Designing an antibody against CutA

The site on CutA, a divalent-cation tolerance protein from Sphingomonadales, posed a mixed chemical problem. Glutamates lay among aromatic rings and exposed stretches of backbone, so an antibody had to cover nonpolar surface while compensating polar groups for the water it displaced.

The target sequence was: MSHDGPISVYIMCSALGEAQEIARALVEERLAACCNILGQAKSIYRWEGAVETGAEFPVVAKTMGHNFDALAARVKALHGFSVPAITAWPIVETTPEYGAWIEENCRAVS

The starting antibody Fv was: VH: QVQLVQSGAEVKKPGASVKVSCKGSGYTFTLSIMHWVRQAPGQRLEWIGEIYPKDGDTKYNQKFKGRVTLTVDISASTAYMELSSLRSEDTAVYYCARIPLSPRRPPALDIWGQGTLVTVSS VL: DVVMTQSPLSLPVTPGEPASISCRSSQSFNSFKEKSLFNWYLQKPGQSPQLLIYGVTNRYSGVPDRFSGSGSGTDFTLKISRVEAEDVGVYYCMQMVQIPHTFGQGTKVEIK

Backbone model:
Amino acid sequence: MSHDGPISVYIMCSALGEAQEIARALVEERLAACCNILGQAKSIYRWEGAVETGAEFPVVAKTMGHNFDALAARVKALHGFSVPAITAWPIVETTPEYGAWIEENCRAVS
Amino acid sequence: QVQLVQSGAEVKKPGASVKVSCKGSGYTFTLSIMHWVRQAPGQRLEWIGEIYPKDGDTKYNQKFKGRVTLTVDISASTAYMELSSLRSEDTAVYYCARIPLSPRRPPALDIWGQGTLVTVSS
Amino acid sequence: DVVMTQSPLSLPVTPGEPASISCRSSQSFNSFKEKSLFNWYLQKPGQSPQLLIYGVTNRYSGVPDRFSGSGSGTDFTLKISRVEAEDVGVYYCMQMVQIPHTFGQGTKVEIK
Repeated sequence: MSHDGPISVYIMCSALGEAQEIARALVEERLAACCNILGQAKSIYRWEGAVETGAEFPVVAKTMGHNFDALAARVKALHGFSVPAITAWPIVETTPEYGAWIEENCRAVS
Repeated sequence: QVQLVQSGAEVKKPGASVKVSCKGSGYTFTLSIMHWVRQAPGQRLEWIGEIYPKDGDTKYNQKFKGRVTLTVDISASTAYMELSSLRSEDTAVYYCARIPLSPRRPPALDIWGQGTLVTVSS
Repeated sequence: DVVMTQSPLSLPVTPGEPASISCRSSQSFNSFKEKSLFNWYLQKPGQSPQLLIYGVTNRYSGVPDRFSGSGSGTDFTLKISRVEAEDVGVYYCMQMVQIPHTFGQGTKVEIK
């Protein structure tokens, strides 16, 4: 699914080092304009009939919607888990200058 | 309770085939990759191949290509390993083991079957 | 094929003493992804292998904290801070970075 316009991409990493490696690669390769590495999150989830608690390191990447597939593929290549949690939300409002900055600092439409 | 239960021991003659089953329970069978590993007497563990139950996609150790076939029956939550043209060197315990497909689980063989002894002798 | 070489192959230990097992790979594993595909298994006498350490350093659920893993590049280590009788068995390192996935020769830990 491709959104016309900027998106935020939420990526759950199992360790700070993983989050740092992924965030750097996405920015260096212009798959994202920037990434925020958030503080450690407590995750609560169901697995095989039980509710479990774990710790994760979220990364929020800002990019254009047309870059989602390439960004997700790159994250899968770097992420240690088989099915990394990667989700995106459209940026429905931002300031014109910030929106332009996102677009200028990631890959353009091919 | 998550478990993998394998079919019983087999005695085969050289040149025959064997089909070992591995039934999974306590988890969603299609949210995993089933691996097969064998261990000859006194030897290290040896990876045979893997199968993704959802679509049947397989990968094989080239050592066994042409002689091994991995299949699944999703409705029975059962994986099968068939090894043909058996030789005495194929005498081993054969294990199934899964890797869970989850954003919350690492790619590691976390649950193993009890093993199936296959003996190849004349 | 990636060759995994364990040392020692036999490790007699007095109960309560530490043990250290080395695994060397013929290929360097440096990225987080590659390290996530390196694991340790324990096969107790007469039992199937069981997952012990995943992703080089992480203890699997239910594994006592006397077990720890470390390493990078080509050199990986499993340590047991105080060996107990229940720790007897054969320890295997495994890589899943490349096909075929390969195991080390195994290190037999036994009480002397």

All structures and changes in binding described here came from computation, not from measurement. HC and LC mark the antibody's heavy and light chains, each numbered sequentially rather than by an antibody convention, and residues without a chain label belong to CutA. Each mutant was compared with the template, the best design up to that point.

Mutant 1. HC P100A replaced a CDR-H3 proline that rested against W47. Predicted binding was essentially unchanged, and the starting design remained the template. Alanine still met W47, and the loop gained hydrogen bonds to S82 and V83 while other contacts with E48 and W47 fell away. These changes may have offset one another.

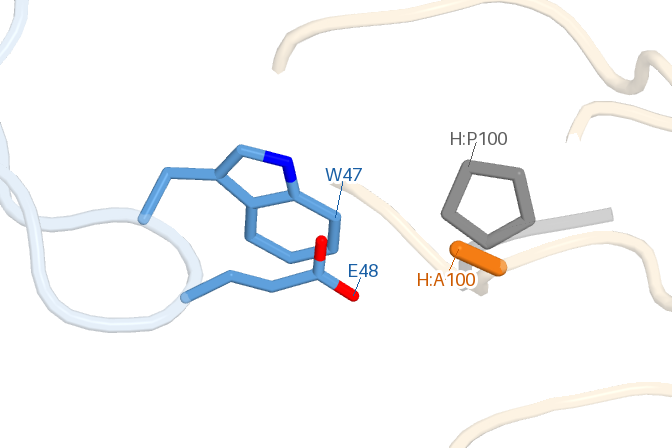
HC P100A is shown near W47 and E48, with the old side chain gray, the new one orange and target residues blue. Each close-up shows one of several predicted models, with close polar atoms joined by dashes; some don't hold up in repeat predictions, and the text doesn't count them.

Mutant 2. HC R98K + HC R105W + LC S31R altered three sites. HC R98 had formed a salt bridge with E48, HC R105 had paired with E52 and lain against W47, and LC S31 had only grazed E21. The combination was predicted to diminish binding and was dropped. The complex could not be modelled reliably. Losing the charge opposite E52 was a plausible cause, but no single mutation could be blamed.

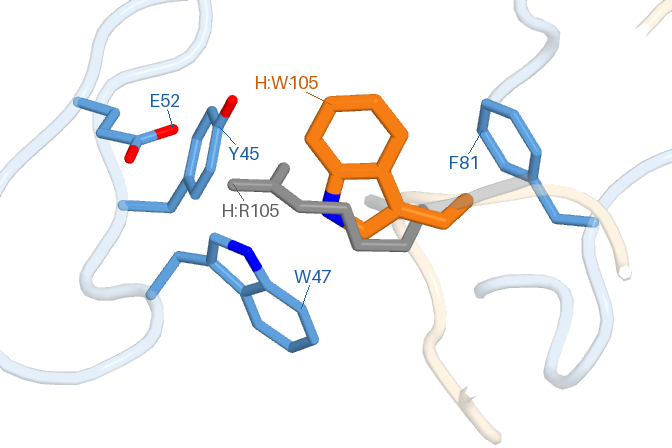
HC R105W is shown with target Y45, W47, E52 and F81.

Mutant 3. HC R104H exchanged a CDR-H3 arginine that touched Y45 and formed a salt bridge with E56. This was predicted to boost binding, and the mutant became the template. Histidine kept the Y45 contact and hydrogen-bonded to E56, while HC P100 and HC S102 gained hydrogen bonds to S82 through their backbones. The compact ring may have satisfied E56 while letting the loop settle more comfortably.

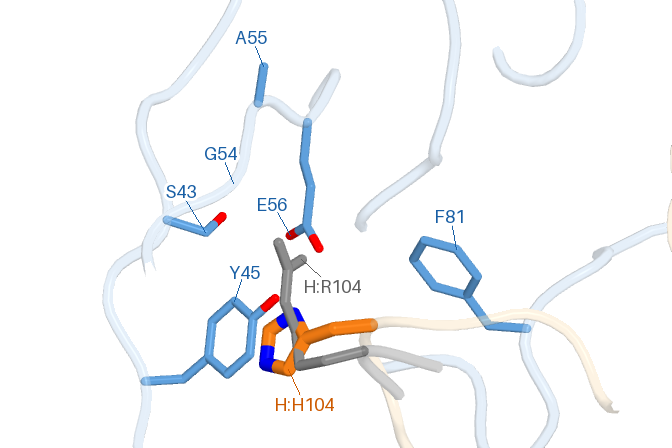
HC R104H is shown with target S43, Y45, E56 and F81.

Mutant 4. HC H104L put leucine in place of that histidine, the partner of Y45 and E56. Predicted binding diminished, so histidine stayed. Leucine touched both residues but could not hydrogen-bond to E56, and the loop lost some of its bonds to S82. A purely nonpolar side chain was probably a poor neighbour for the carboxylate.

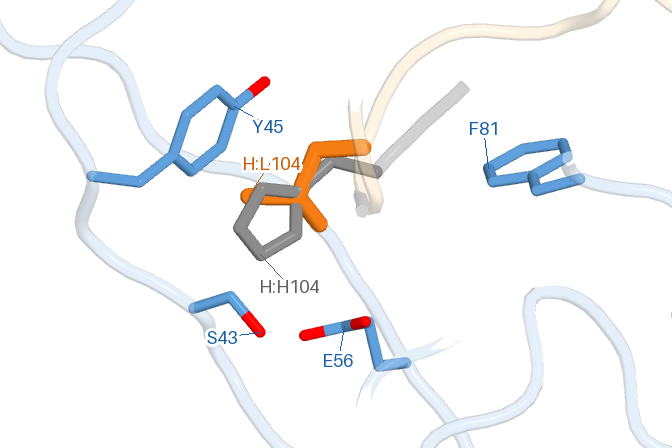
HC H104L is shown beside target Y45 and E56.

Mutant 5. LC S36L enlarged a CDR-L1 serine that sat against G80. The mutation was predicted to diminish binding and was not kept. Leucine reached F81 as well as G80, but HC P100 and HC S102 lost hydrogen bonds to S82. Extra bulk on the light chain seemed to have shifted CDR-H3.

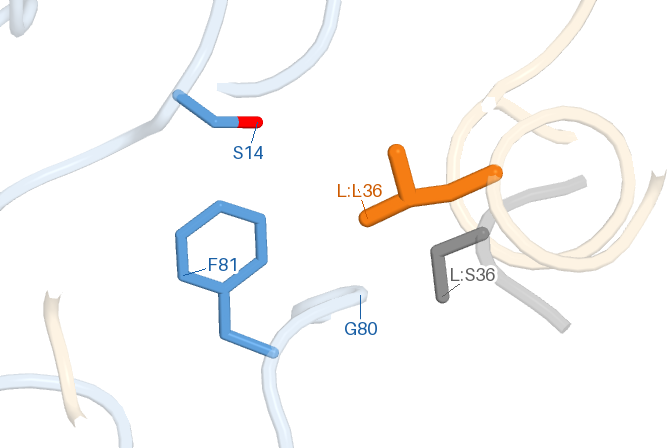
LC S36L is shown with target G80 and F81.

Mutant 6. HC R98H + LC F32S + LC K33I changed the arginine paired with E48 and two CDR-L1 residues. LC F32 had covered G17 and E18, with its backbone bonded to E21, while LC K33 had lain along A77, L78 and H79 and hydrogen-bonded to the backbone of K76 and L78. Predicted binding diminished sharply, and the template stood. No dependable bound structure emerged. Removing both a ring from one helix surface and a lysine from the end of another may have undone the light chain's hold, though the effects were not separated.

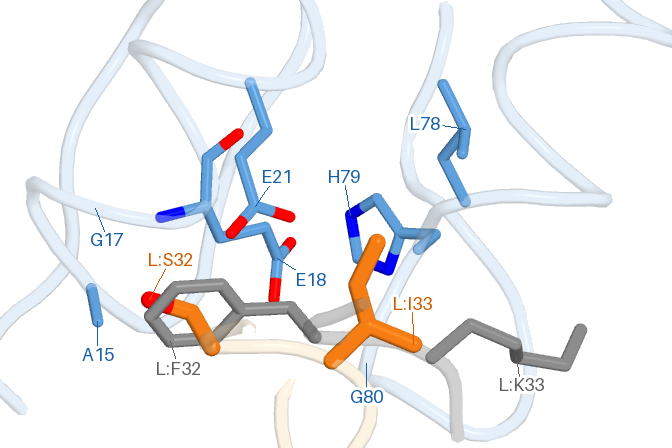
LC F32S + LC K33I are shown with target G17, E18, E21, L78 and H79.

Mutant 7. HC R105P replaced the arginine whose side chain paired with E52 and whose backbone bonded to that of S82. It was predicted to diminish binding greatly and was discarded. There was no trustworthy model to inspect, but proline lacks both a positive charge and a backbone NH, and it restricts loop geometry. Any of these could have contributed.

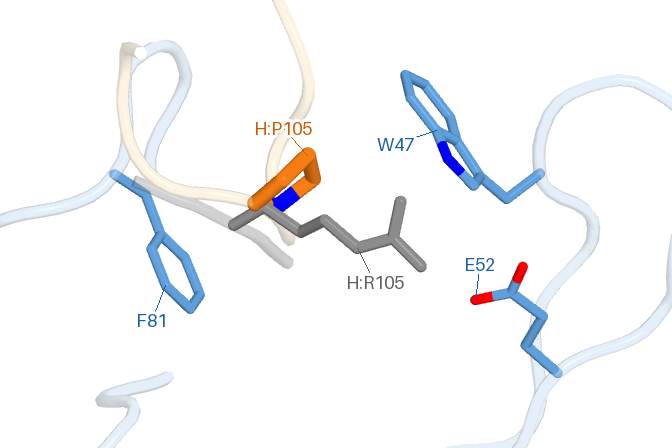
HC R105P is shown with target W47, E52 and F81.

Mutant 8. HC R98Q removed the charge that paired with E48. Predicted binding held steady, and the template kept its arginine. Glutamine made no lasting contact with CutA, while HC R105 regained its contact with W47. The E48 salt bridge was apparently dispensable, which cast suspicion on the other mutations in mutants 2 and 6.

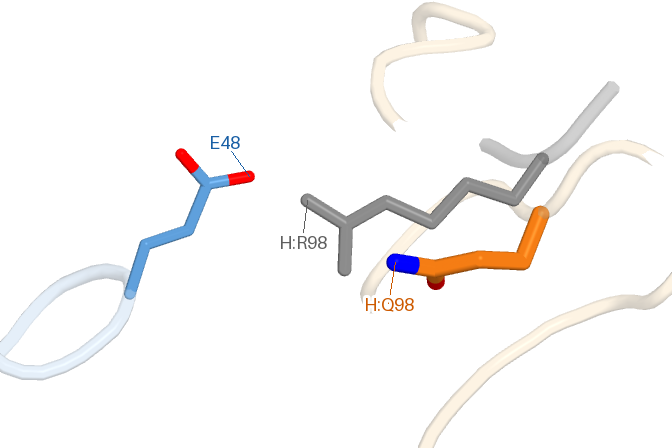
HC R98Q is shown with target E48.

Mutant 9. HC P106N replaced a CDR-H3 proline that leaned on F81. It made little difference to predicted binding and was not carried forward. Asparagine only brushed G80 and F81, and HC S102 lost its bond to the S82 backbone. Neither that bond nor the proline ring seemed essential.

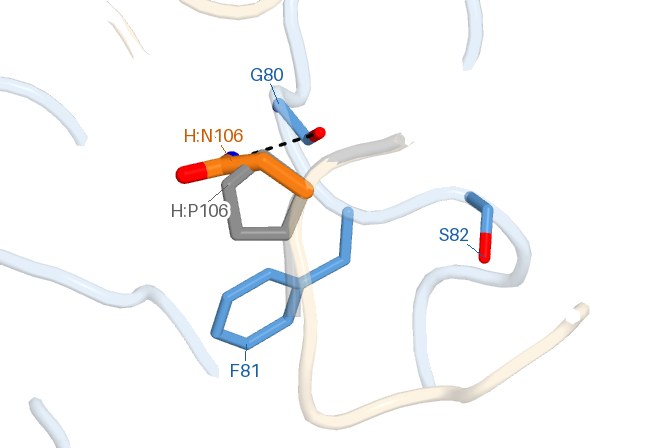
HC P106N is shown with target G80, F81 and S82.

Mutant 10. HC L101Y put an aromatic ring where a CDR-H3 leucine touched V83. Binding was predicted to diminish, so leucine was retained. Tyrosine contacted both S82 and V83, but hydrogen bonds from HC P100 and HC S102 to S82 disappeared. As in mutant 5, a larger side chain may have added contact at the expense of the loop's fit.

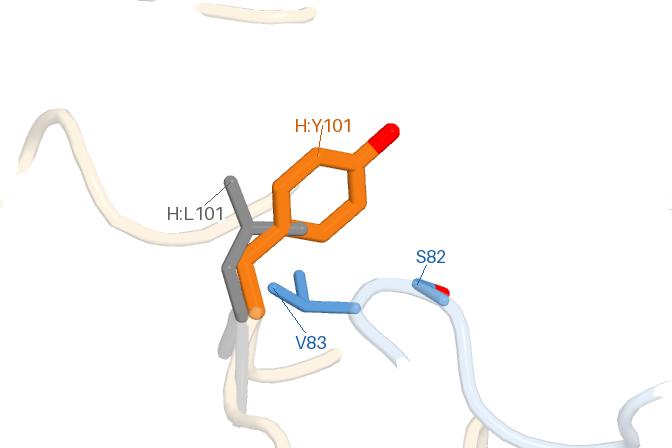
HC L101Y is shown with target S82 and V83.

Mutant 11. LC F32R placed a positive charge where phenylalanine covered G17 and E18 and made a backbone bond to E21. Predicted binding diminished steeply, and the mutant was set aside. The antibody could not be placed on CutA with any certainty. Despite the nearby glutamates, this spot probably needed a flat ring, which can lie close to a helix where glycine leaves room.

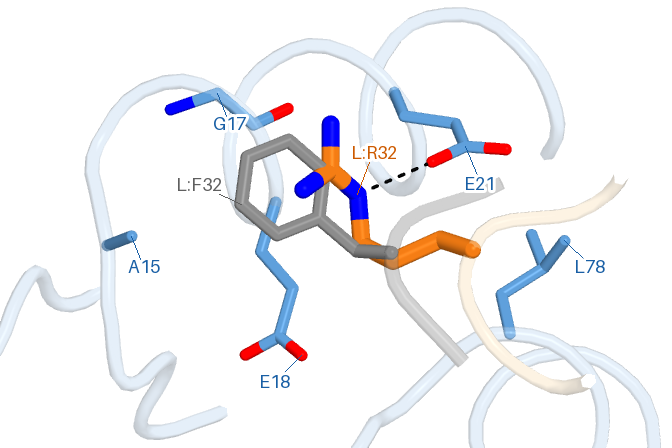
LC F32R is shown with target G17, E18 and E21.

Mutant 12. HC Y52D + LC F29M + LC F32Y changed the same ring over G17 and E18, along with a CDR-H2 tyrosine and a CDR-L1 phenylalanine that had no persistent contact with CutA. Together they were predicted to boost binding, and all three entered the template. LC Y32 still covered G17 and E18, without the backbone bond to E21, and the other two new residues made no stable contact. The contacts did not explain the gain.

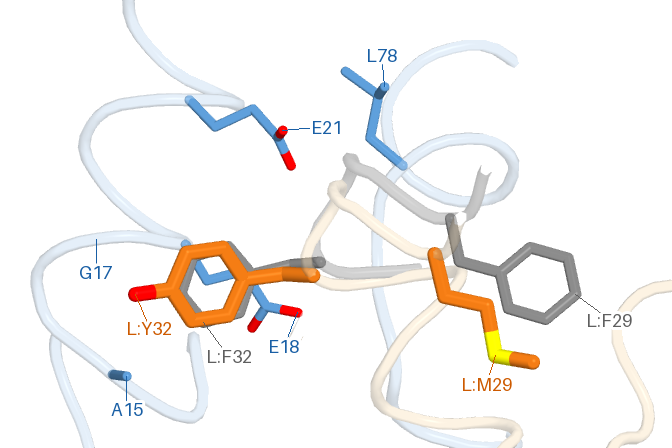
LC F29M + LC F32Y are shown with target G17, E18 and E21.

Mutant 13. HC S102H replaced a CDR-H3 serine that touched W47 and paired backbone to backbone with S82 and V83. A boost in binding was predicted, making this the new template. Histidine reached both Y45 and W47 and kept the V83 bond, though not the one to S82, and HC P103 now met W47. Fuller coverage of the aromatic patch likely outweighed the lost bond.

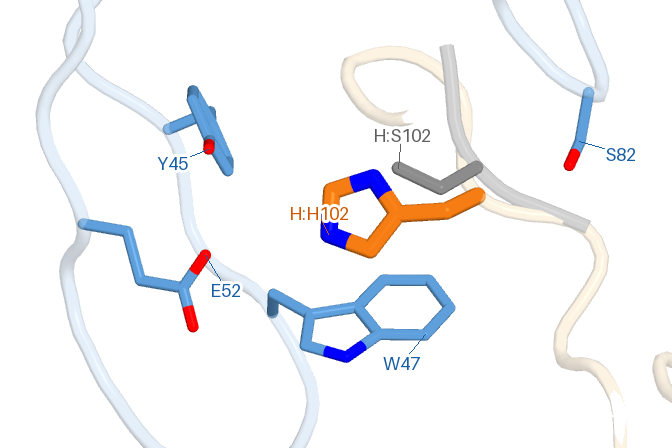
HC S102H is shown with target Y45, W47 and S82.

Mutant 14. HC P106Q put glutamine in place of the proline against F81. Predicted binding stayed about level, and proline was kept. Glutamine touched G80 and F81, and HC H104 gained packing against E56. Together with the asparagine result, this suggested a tolerant position where added contact brought little.

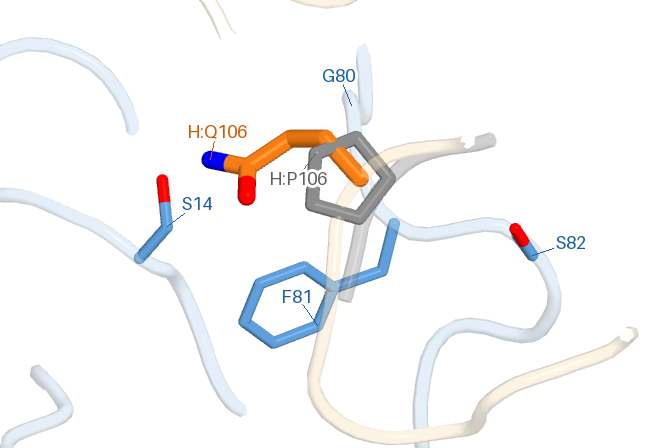
HC P106Q is shown with target G80, F81 and S82.

Mutant 15. LC Y32F took the hydroxyl off the ring over G17 and E18. No appreciable change in binding was predicted, and tyrosine stayed. Phenylalanine covered the same residues and recovered the backbone bond to E21. The rings appeared interchangeable, hinting that the gain in mutant 12 involved HC Y52D, LC F29M or both, although neither was tested alone.

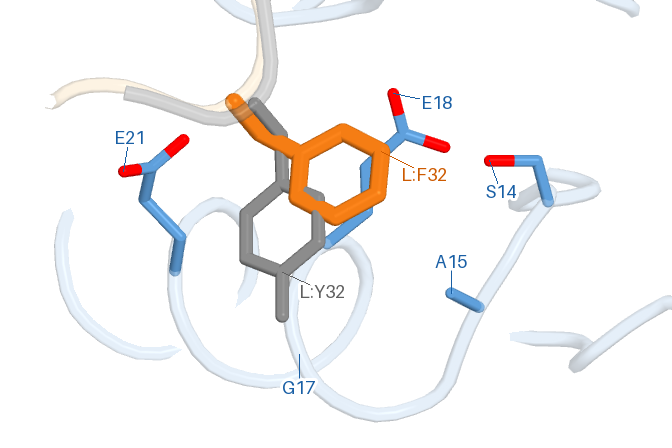
LC Y32F is shown with target G17, E18 and E21.

Mutant 16. HC H104L again removed the histidine that touched Y45 and hydrogen-bonded to E56, now with HC H102 nearby. It was predicted to diminish binding here too, and the template was unchanged. Leucine contacted Y45, E56 and F81 but offered E56 no hydrogen bond. With no contacts lost elsewhere, that missing bond was the likeliest cause.

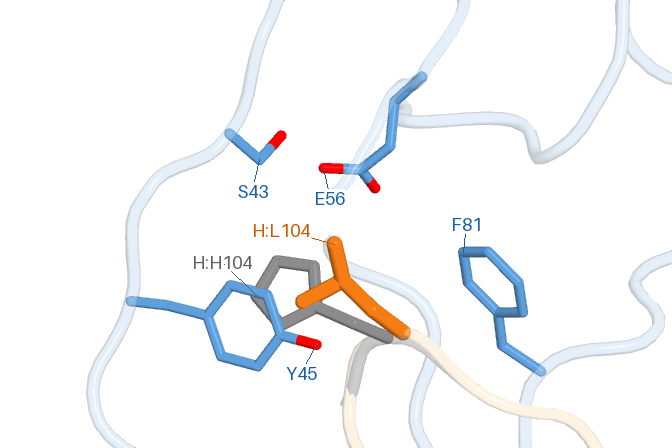
HC H104L is shown with target Y45, E56 and F81.

The best design was mutant 13, which carried HC Y52D + HC S102H + HC R104H + LC F29M + LC F32Y. It was predicted to bind far better than the starting antibody, though confidence in its modelled interface was only moderate.

Its sequence was: VH: QVQLVQSGAEVKKPGASVKVSCKGSGYTFTLSIMHWVRQAPGQRLEWIGEIDPKDGDTKYNQKFKGRVTLTVDISASTAYMELSSLRSEDTAVYYCARIPLHPHRPPALDIWGQGTLVTVSS VL: DVVMTQSPLSLPVTPGEPASISCRSSQSMNSYKEKSLFNWYLQKPGQSPQLLIYGVTNRYSGVPDRFSGSGSGTDFTLKISRVEAEDVGVYYCMQMVQIPHTFGQGTKVEIK

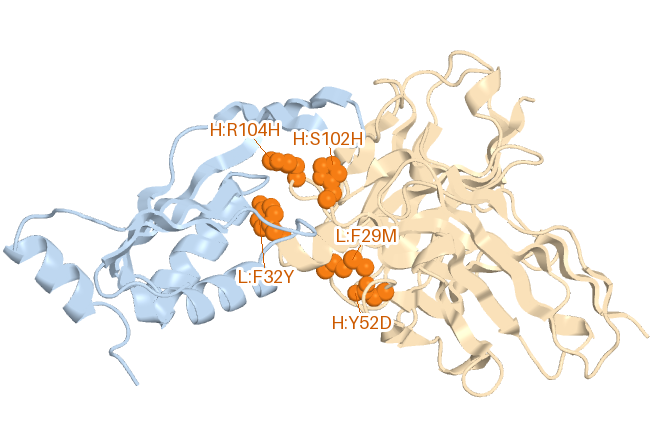
The whole final complex is shown with CutA pale blue, the antibody pale orange and the side chains that differ from the start as orange spheres.

The predictions favored a binder that held CutA through CDR-H3 and CDR-L1. In CDR-H3 they preferred compact polar rings, with histidine at HC 102 against Y45 and W47 and histidine at HC 104 touching Y45 and hydrogen-bonding to E56. They also favored keeping arginine at HC 105 opposite E52, in a loop whose backbone paired with S82 and V83. In CDR-L1 they favored phenylalanine or tyrosine at LC 32 over G17 and E18, and a small residue at LC 36 beside G80. LC K33 bonded to the backbone of K76 and H79, although its contribution was never isolated.

HC 98 tolerated glutamine, and HC 106 tolerated asparagine or glutamine. The predictions disfavored leucine at HC 104, proline at HC 105, arginine at LC 32, and added bulk at HC 101 or LC 36. On this surface, neither a nearby opposite charge nor extra contact was enough to boost predicted binding unless the side chain also suited its position.